Researcher: The target is an mRNA interferase from Holophagaceae, or possibly one domain of it, and the site spans helices, strands and nearby loops.

The target sequence is: MTSDFQKCSRGEIWLLDWNPRRGSEQGGFRPGLIIQSDLGNHAEGARTTVVVPLTTQGRAYAFYVPIPKGKENGLPADSWANATQIFTVDKSRLTKRLGKATPVQMKALAEALSAVLDF

The starting binder, a nanobody, is: QVQLVESGGGLVQPGGRLRLSCAASGFTGDWDLMQWYRQSPGTERELVAAIRSQNGSTDYGDSVKGRFTISRDNAKTTVYLEMNSLKPEDTATYYCSAVYDYKRYWGRGTQVTVSS

Predicted complex (target, then binder):
């Protein structure tokens, strides 16, 4: 017997399928960075998590947190977490774990999110 | 080149069982995710089940939870869907789908008909 829902943790970078219900061969397979707390991620029966998409086109924009390509994050290219784009996703959209952001990057992202949301 | 070939469909009575197979070839590494979808005429494709290569974790559609089980062989060349307690509502074409290297691939489908 296998788990009902994919296990995932805050700070992980996953390849996400942004169009899973339609099943289109065209689709946004792009990395996303999990920002939901592990209290939420690991809750019994939790179907969803919260992610910020990673983009390669973020250099000049406010609230973009750099996540350069590195061994531990599995990114195909230097990327940015766009703190203005916060998505709740069904865990079935998580296809493959690529790696993790560093604690420094997660702190920078938390600060960017707080500024965007005026906390 | 990636190819997915489904088999095991057929006609079965309500309450019956079937096992679908998806033979996967042409990957230069492991696929990332294998899924079963189904579709009846006039409807959108519906996710039935999924299994991940990395850790074997699964997801199921609400309508099939507890009745269907997705699994894979040790070599990850075949993915199965065990279907129990079949209902007329399960009548559909069942498609295998793979996610590999940022792309989705589809099989041709196999027909399952549940009818007395």
């Amino acid at each position: 017997m296998t788990s009902d829902f994919q296990k995932c943790s805050r700070g992980e970078i996953w390849l996400l399928d942004w169009n899973p219900r339609r099943g289109s061969e065209q689709g946004g397979f792009r990395p996303g960075l999990i920002i939901q707390s592990d209290l939420g991620n690991h809750a019994e029966g939790a179907r969803t998590t919260v992610v910020v998409p990673l983009t390669t086109q973020g250099r000049a924009y406010a609230f973009y947190v750099p996540i350069p390509k590195g061994k531990e994050n599995g990114l195909p290219a230097d990327s940015w977490a766009n703190a203005t784009q916060i998505f709740t996703v069904d865990k079935s959209r998580l296809t493959k774990r690529l790696g993790k952001a560093t604690p420094v990057q997660m702190k920078a992202l938390a600060e960017a999110l707080s500024a965007v949301l005026d906390f | 080149q990636v190819q997915l070939v489904e088999s095991g469909g057929g006609l079965v009575q309500p309450g019956g069982r079937l096992r679908l197979s998806c033979a996967a070839s042409g990957f230069t590494g492991d696929w990332d995710l294998m899924q079963w979808y189904r579709q009846s005429p006039g409807t959108e494709r519906e996710l039935v089940a999924a299994i991940r290569s990395q850790n074997g974790s699964t997801d199921y559609g609400d309508s099939v939870k507890g009745r269907f089980t997705i699994s894979r062989d040790n070599a990850k060349t075949t993915v199965y869907l065990e279907m129990n307690s079949l209902k007329p509502e399960d009548t559909a074409t069942y498609y295998c789908s793979a996610v590999y290297d940022y792309k989705r691939y589809w099989g041709r489908g196999t027909q399952v008909t549940v009818s007395s």

Modeller: All structures and binding outcomes here are computed, not measured. Numbering runs sequentially along each chain, with no antibody scheme. Each mutant is built on the incumbent, the best design so far, and compared with it.

Researcher: The binder's Arg52, in CDR2, rests against target Gln6 and hydrogen-bonds to the backbone of Lys91 and Leu94. Does R52P enhance predicted affinity, harm it or leave it alone?

Modeller: It harms it greatly, and no reliable binding arrangement emerges. Proline lacks arginine's reach and hydrogen-bond donors, which probably matters here.

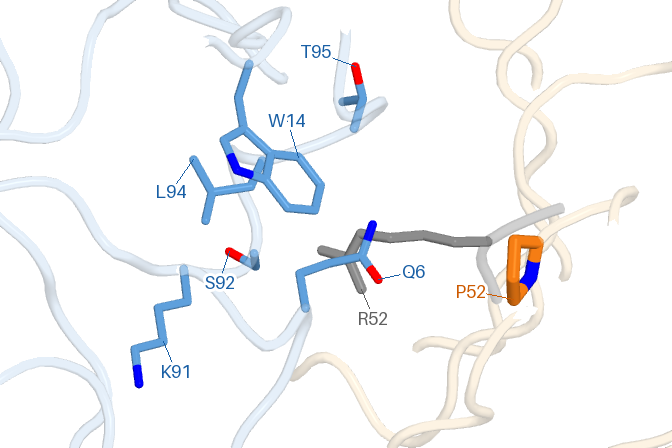
R52P near target Gln6, Lys91 and Leu94, with the old side chain gray, the new one orange and target residues blue. Here and below, any dashes link polar atoms that lie close in one sampled model; the text follows the consensus of the predictions, so the two can differ.

Researcher: Arg104, in CDR3, forms a salt bridge with target Asp17 and touches Gly23 and Phe29. Does predicted binding rise after R104W?

Modeller: No, it falls steeply, and the complex becomes uncertain. Tryptophan might suit Phe29, but it cannot pair with Asp17's negative charge, a likely cause.

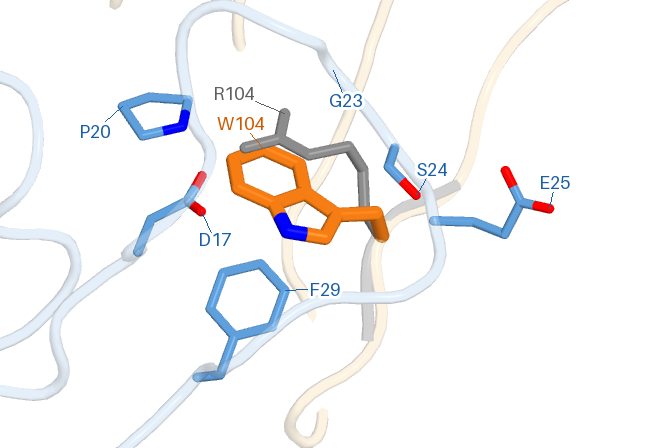
R104W laid onto the earlier design's pose, near target Asp17, Gly23 and Phe29.

Researcher: Leu33, in CDR1, lies against target Thr95. What is the predicted consequence of L33I?

Modeller: Enhanced binding, so this becomes the incumbent. Ile33 still meets Thr95. Elsewhere, binder Thr58 gains a hydrogen bond to target Asp4, while binder Asn55 and Ser57 lose theirs to Gln6. Isoleucine branches closer to the backbone and may seat the loops differently, but the contacts don't clearly explain the gain.

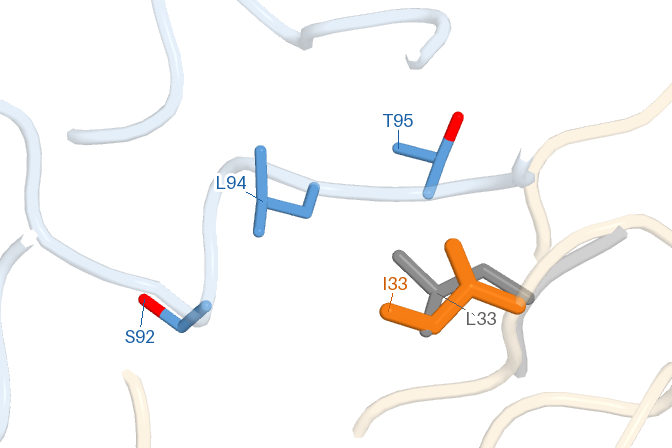
L33I beside target Ser92, Leu94 and Thr95.

Researcher: Arg104 still pairs with target Asp17 and touches Gly23. Is R104Y predicted to be better, worse or the same?

Modeller: Much worse, with no dependable placement on the target. Both aromatic replacements remove the positive charge, suggesting that a ring cannot make up for the salt bridge.

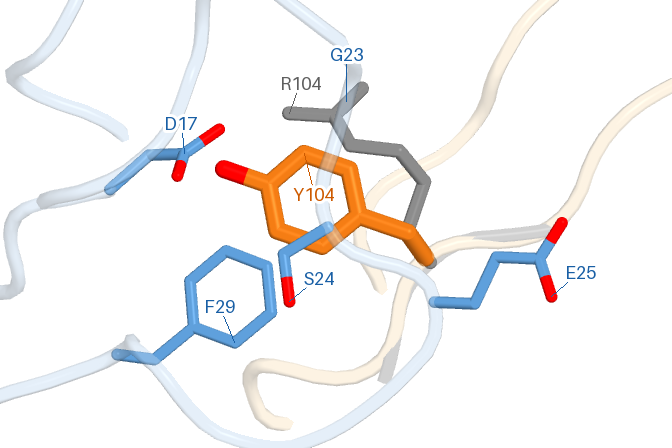
R104Y laid onto the earlier design's pose, near target Asp17, Gly23 and Phe29.

Researcher: Asp59, in CDR2, sits against target Ser92. How does D59R stack up against the incumbent?

Modeller: Far behind in predicted binding, and its position on the target is unresolved. The target's Arg47 and Lys91 are nearby, so a long, positive side chain may be repelled or crowded.

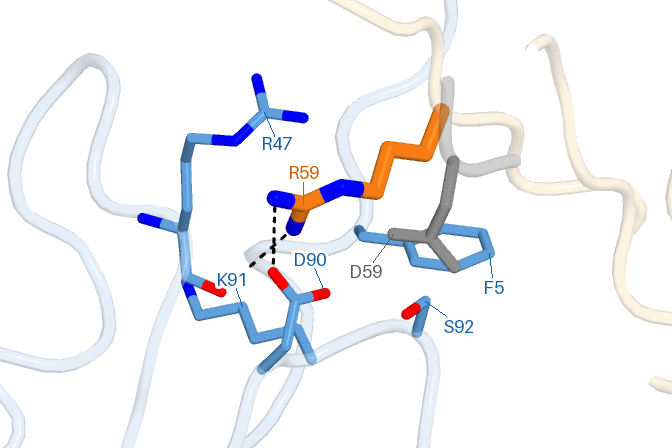
D59R near target Arg47, Lys91 and Ser92.

Researcher: Ser57, also in CDR2, only grazes target Asp4, Phe5 and Gln6. What happens to binding with S57G?

Modeller: It is predicted to increase, and the new incumbent is L33I/S57G. Gly57 itself just brushes Asp4 and Phe5, but binder Ile33 and Ala50 now meet Phe5, and Arg52 hydrogen-bonds to its backbone. The Thr58 bond to Asp4 and the Asp59 contact with Ser92 disappear. Removing the side chain plausibly lets Phe5 settle against the binder.

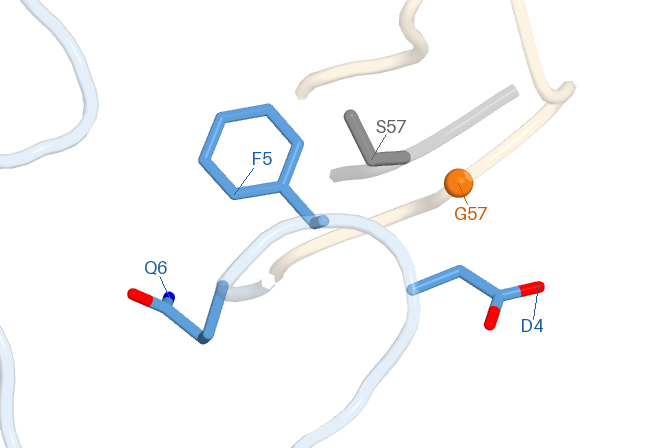
S57G beside target Asp4, Phe5 and Gln6.

Researcher: Ala50, in CDR2, now touches target Phe5. How would you classify the effect of A50N?

Modeller: Strongly detrimental to predicted affinity. The binder moves, and Asn50 only skims Phe5 and Ser92. The backbone of binder Tyr60 gains a hydrogen bond to target Arg47, but Arg52 loses its Phe5 bond and Leu94 contact, and Asp59 loses a bond to Gln6. A larger, polar amide seems a poor neighbour for the Phe5 ring.

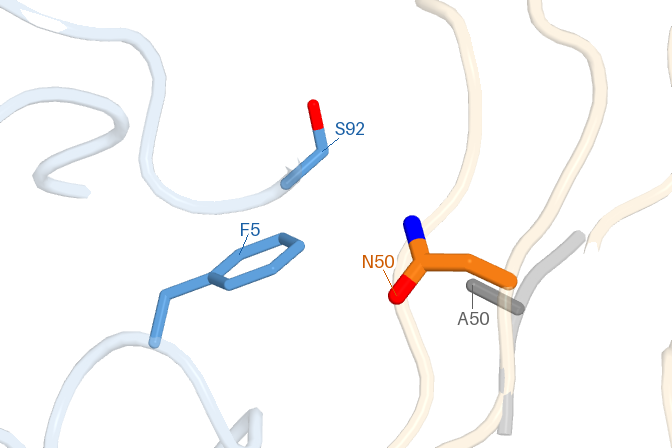
A50N near target Phe5 and Ser92.

Researcher: Arg52 now bonds to the target backbone at Phe5, Lys91 and Leu94, and lies against Phe5, Trp14 and Leu94. Does binding rise after R52I?

Modeller: No, the prediction drops sharply and gives no trustworthy complex. Isoleucine is hydrophobic like those neighbours, but its side chain cannot donate hydrogen bonds, which this pocket appears to need.

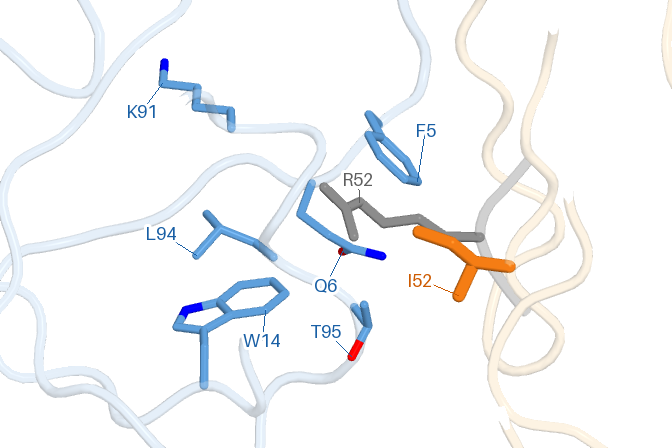
R52I among target Phe5, Trp14, Lys91 and Leu94.

Researcher: Asp32, in CDR1, rests against target Thr95 and Lys96. Can you sum up what D32R does?

Modeller: Greatly reduced predicted binding, with no settled docking position. Asp32 forms a salt bridge with Lys96 in the starting design, so a bulky positive residue here probably meets repulsion.

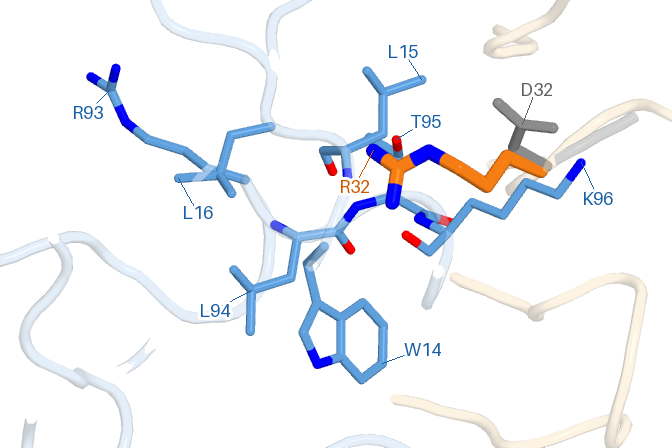
D32R laid onto the earlier design's pose, near target Leu15, Thr95 and Lys96.

Researcher: Take the same aspartate, against Thr95 and Lys96. Is D32T better, worse or the same?

Modeller: Much worse, as modelled. Thr32 keeps both contacts, but the binder sits differently. Arg52 picks up target Gln6 and Asp59 picks up Ser92, while Ile33, Ala50 and the Arg52 hydrogen bond all let go of Phe5. Since a small neutral residue also loses, negative charge near Lys96 seems useful in itself.

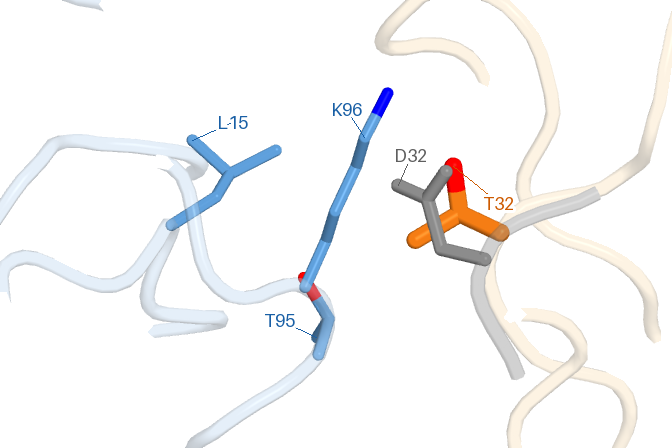
D32T beside target Leu15, Thr95 and Lys96.

Researcher: Lys103, in CDR3, makes only glancing contact with target Phe29. How does K103H compare with the incumbent?

Modeller: Roughly level in the prediction, so it is not carried forward. His103 is just as loosely engaged with Phe29, suggesting that neither side chain contributes much.

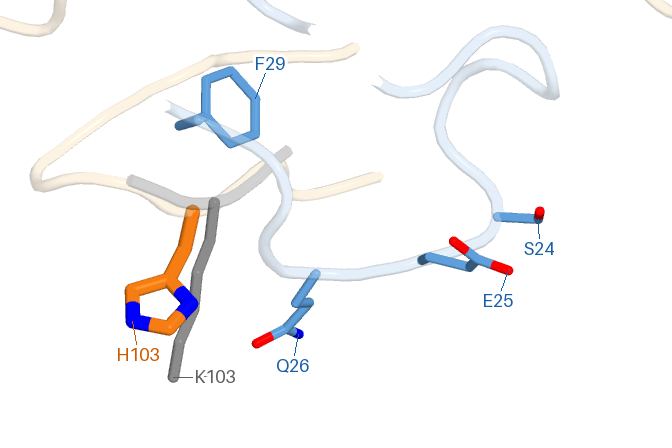
K103H near target Glu25 and Phe29.

Researcher: Gly57 lightly brushes target Asp4 and Phe5. What happens if I introduce G57R?

Modeller: Predicted binding decreases heavily. Arg57 meets Gln6 and Lys7, placing like charges together, and the binder is displaced. Arg52 gains contact with Gln6 and Asp59 with Ser92, but Ile33 and Ala50 leave Phe5, and Arg52 loses its bond there. Bulk probably disrupts the fit, and repulsion may add to the cost.

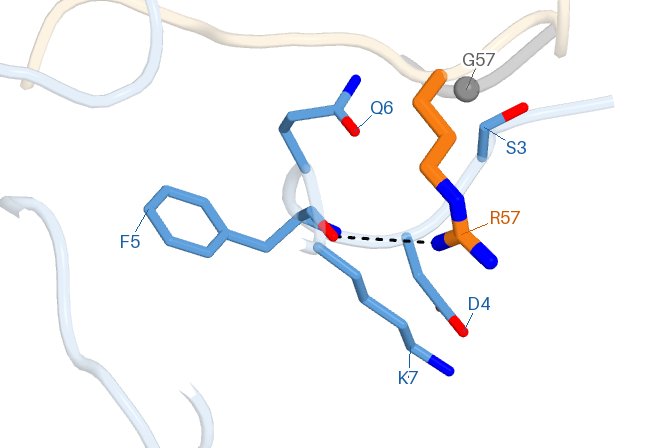
G57R near target Asp4, Phe5, Gln6 and Lys7.

Researcher: For that same glycine beside Asp4 and Phe5, is G57V enhancing, neutral or detrimental?

Modeller: It is predicted to be highly detrimental. Val57 makes fuller contact with both, yet Arg52 loses its Lys91 bond and Leu94 contact, and binder Tyr102 parts from target Phe29. Glycine beats serine, arginine and valine, so this position seems to need space or backbone flexibility more than contacts of its own.

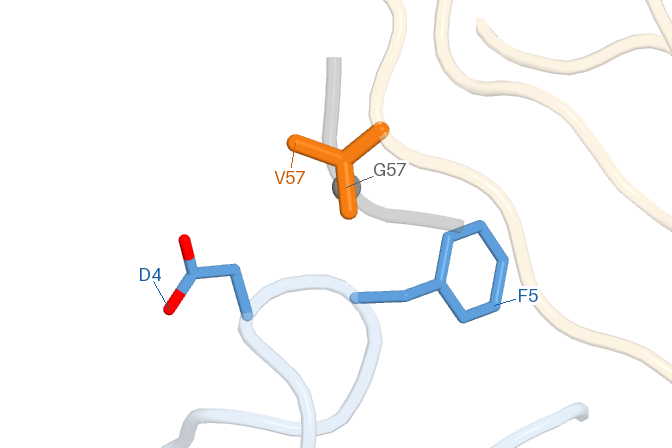
G57V beside target Asp4 and Phe5.

Researcher: Back to Arg52, bonded to the target backbone and nestled among Phe5, Trp14 and Leu94. Does binding rise with R52G?

Modeller: No, it is expected to fall a long way. Gly52 hardly reaches Phe5 and Gln6. Binder Arg104 gains contact with target Pro20, but Tyr102 loses Phe29. Like proline and isoleucine, glycine gives up arginine's length and side-chain hydrogen bonds, the likely common cause.

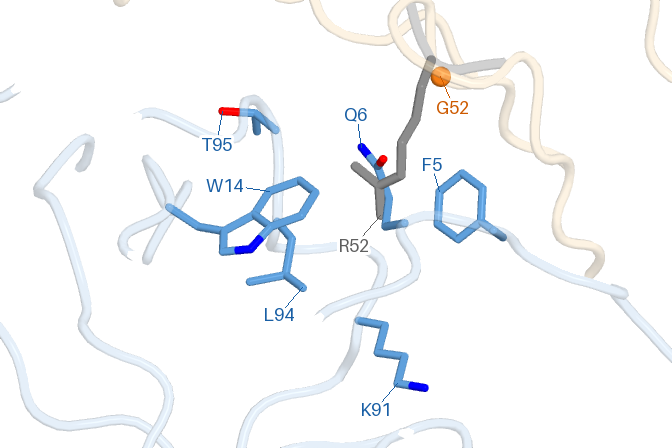
R52G near target Phe5, Gln6, Trp14 and Leu94.

Researcher: Val99, in CDR3, lies against target Phe29 and Thr95. What is the consequence of V99A?

Modeller: Enhanced predicted binding, and the mutation joins the incumbent. Ala99 keeps both contacts. A smaller side chain may ease a tight fit, though the unchanged contacts leave the reason open.

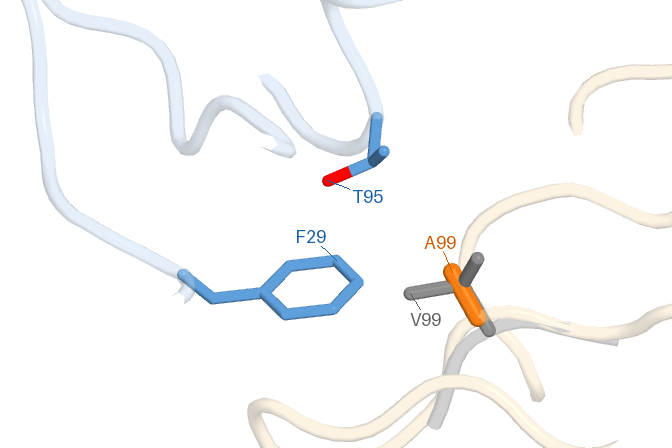
V99A beside target Phe29 and Thr95.

Researcher: Tyr100, next along CDR3, has no consistent contact with the target. Is Y100H better, worse or the same?

Modeller: About the same in predicted binding, so Tyr100 stays. His100 does not engage the target either, which probably explains the tolerance. Binder Asp32 loses its contact with Thr95 at no evident cost.

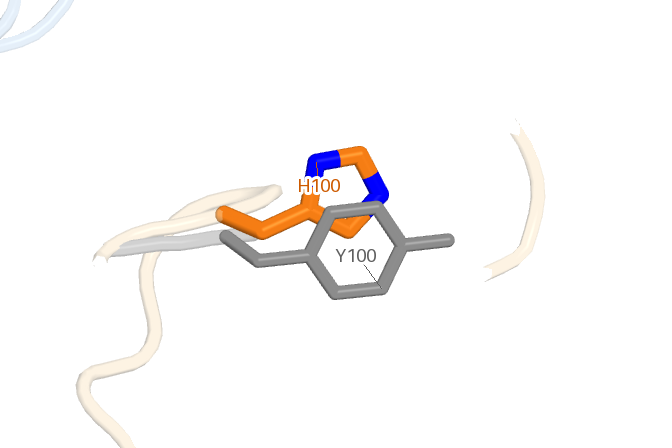
Y100H, with no target residue close enough to be drawn.

Researcher: Which design comes out best overall?

Modeller: L33I/S57G/V99A, which is predicted to bind far better than the start, with a confidently modelled interface.

Its sequence is: QVQLVESGGGLVQPGGRLRLSCAASGFTGDWDIMQWYRQSPGTERELVAAIRSQNGGTDYGDSVKGRFTISRDNAKTTVYLEMNSLKPEDTATYYCSAAYDYKRYWGRGTQVTVSS

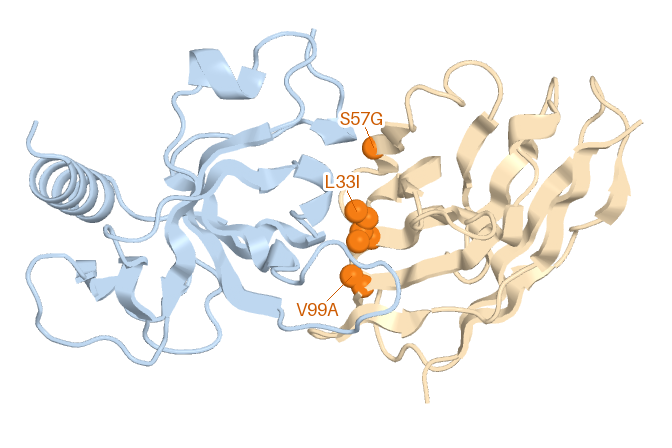
The whole final complex, with the target pale blue, the binder pale orange and side chains that differ from the start as orange spheres.

Researcher: So what does this target want from a binder?

Modeller: The predictions favor well-placed charges. Binder Arg52 reaches past target Trp14 to bond with the backbone of Phe5, Lys91 and Leu94, and Arg104 pairs with Asp17. Aspartates suit binder position 32, beside Lys96, and position 59, which in the final design forms a salt bridge with Arg47 and a hydrogen bond with Gln6.

Around these, they favor compact nonpolar residues: Ile33 and Ala50 against target Phe5, Gly57 leaving room beside it, and Ala99 against Phe29 and Thr95. Binder Gln54, Asn55 and Tyr102 also touch the target, though their importance is untested, and positions 100 and 103 tolerate histidine without gain.

They argue against replacing either key arginine, removing the negative charge at 32, reversing it at 32 or 59, putting a larger polar group at 50, or adding a side chain at 57.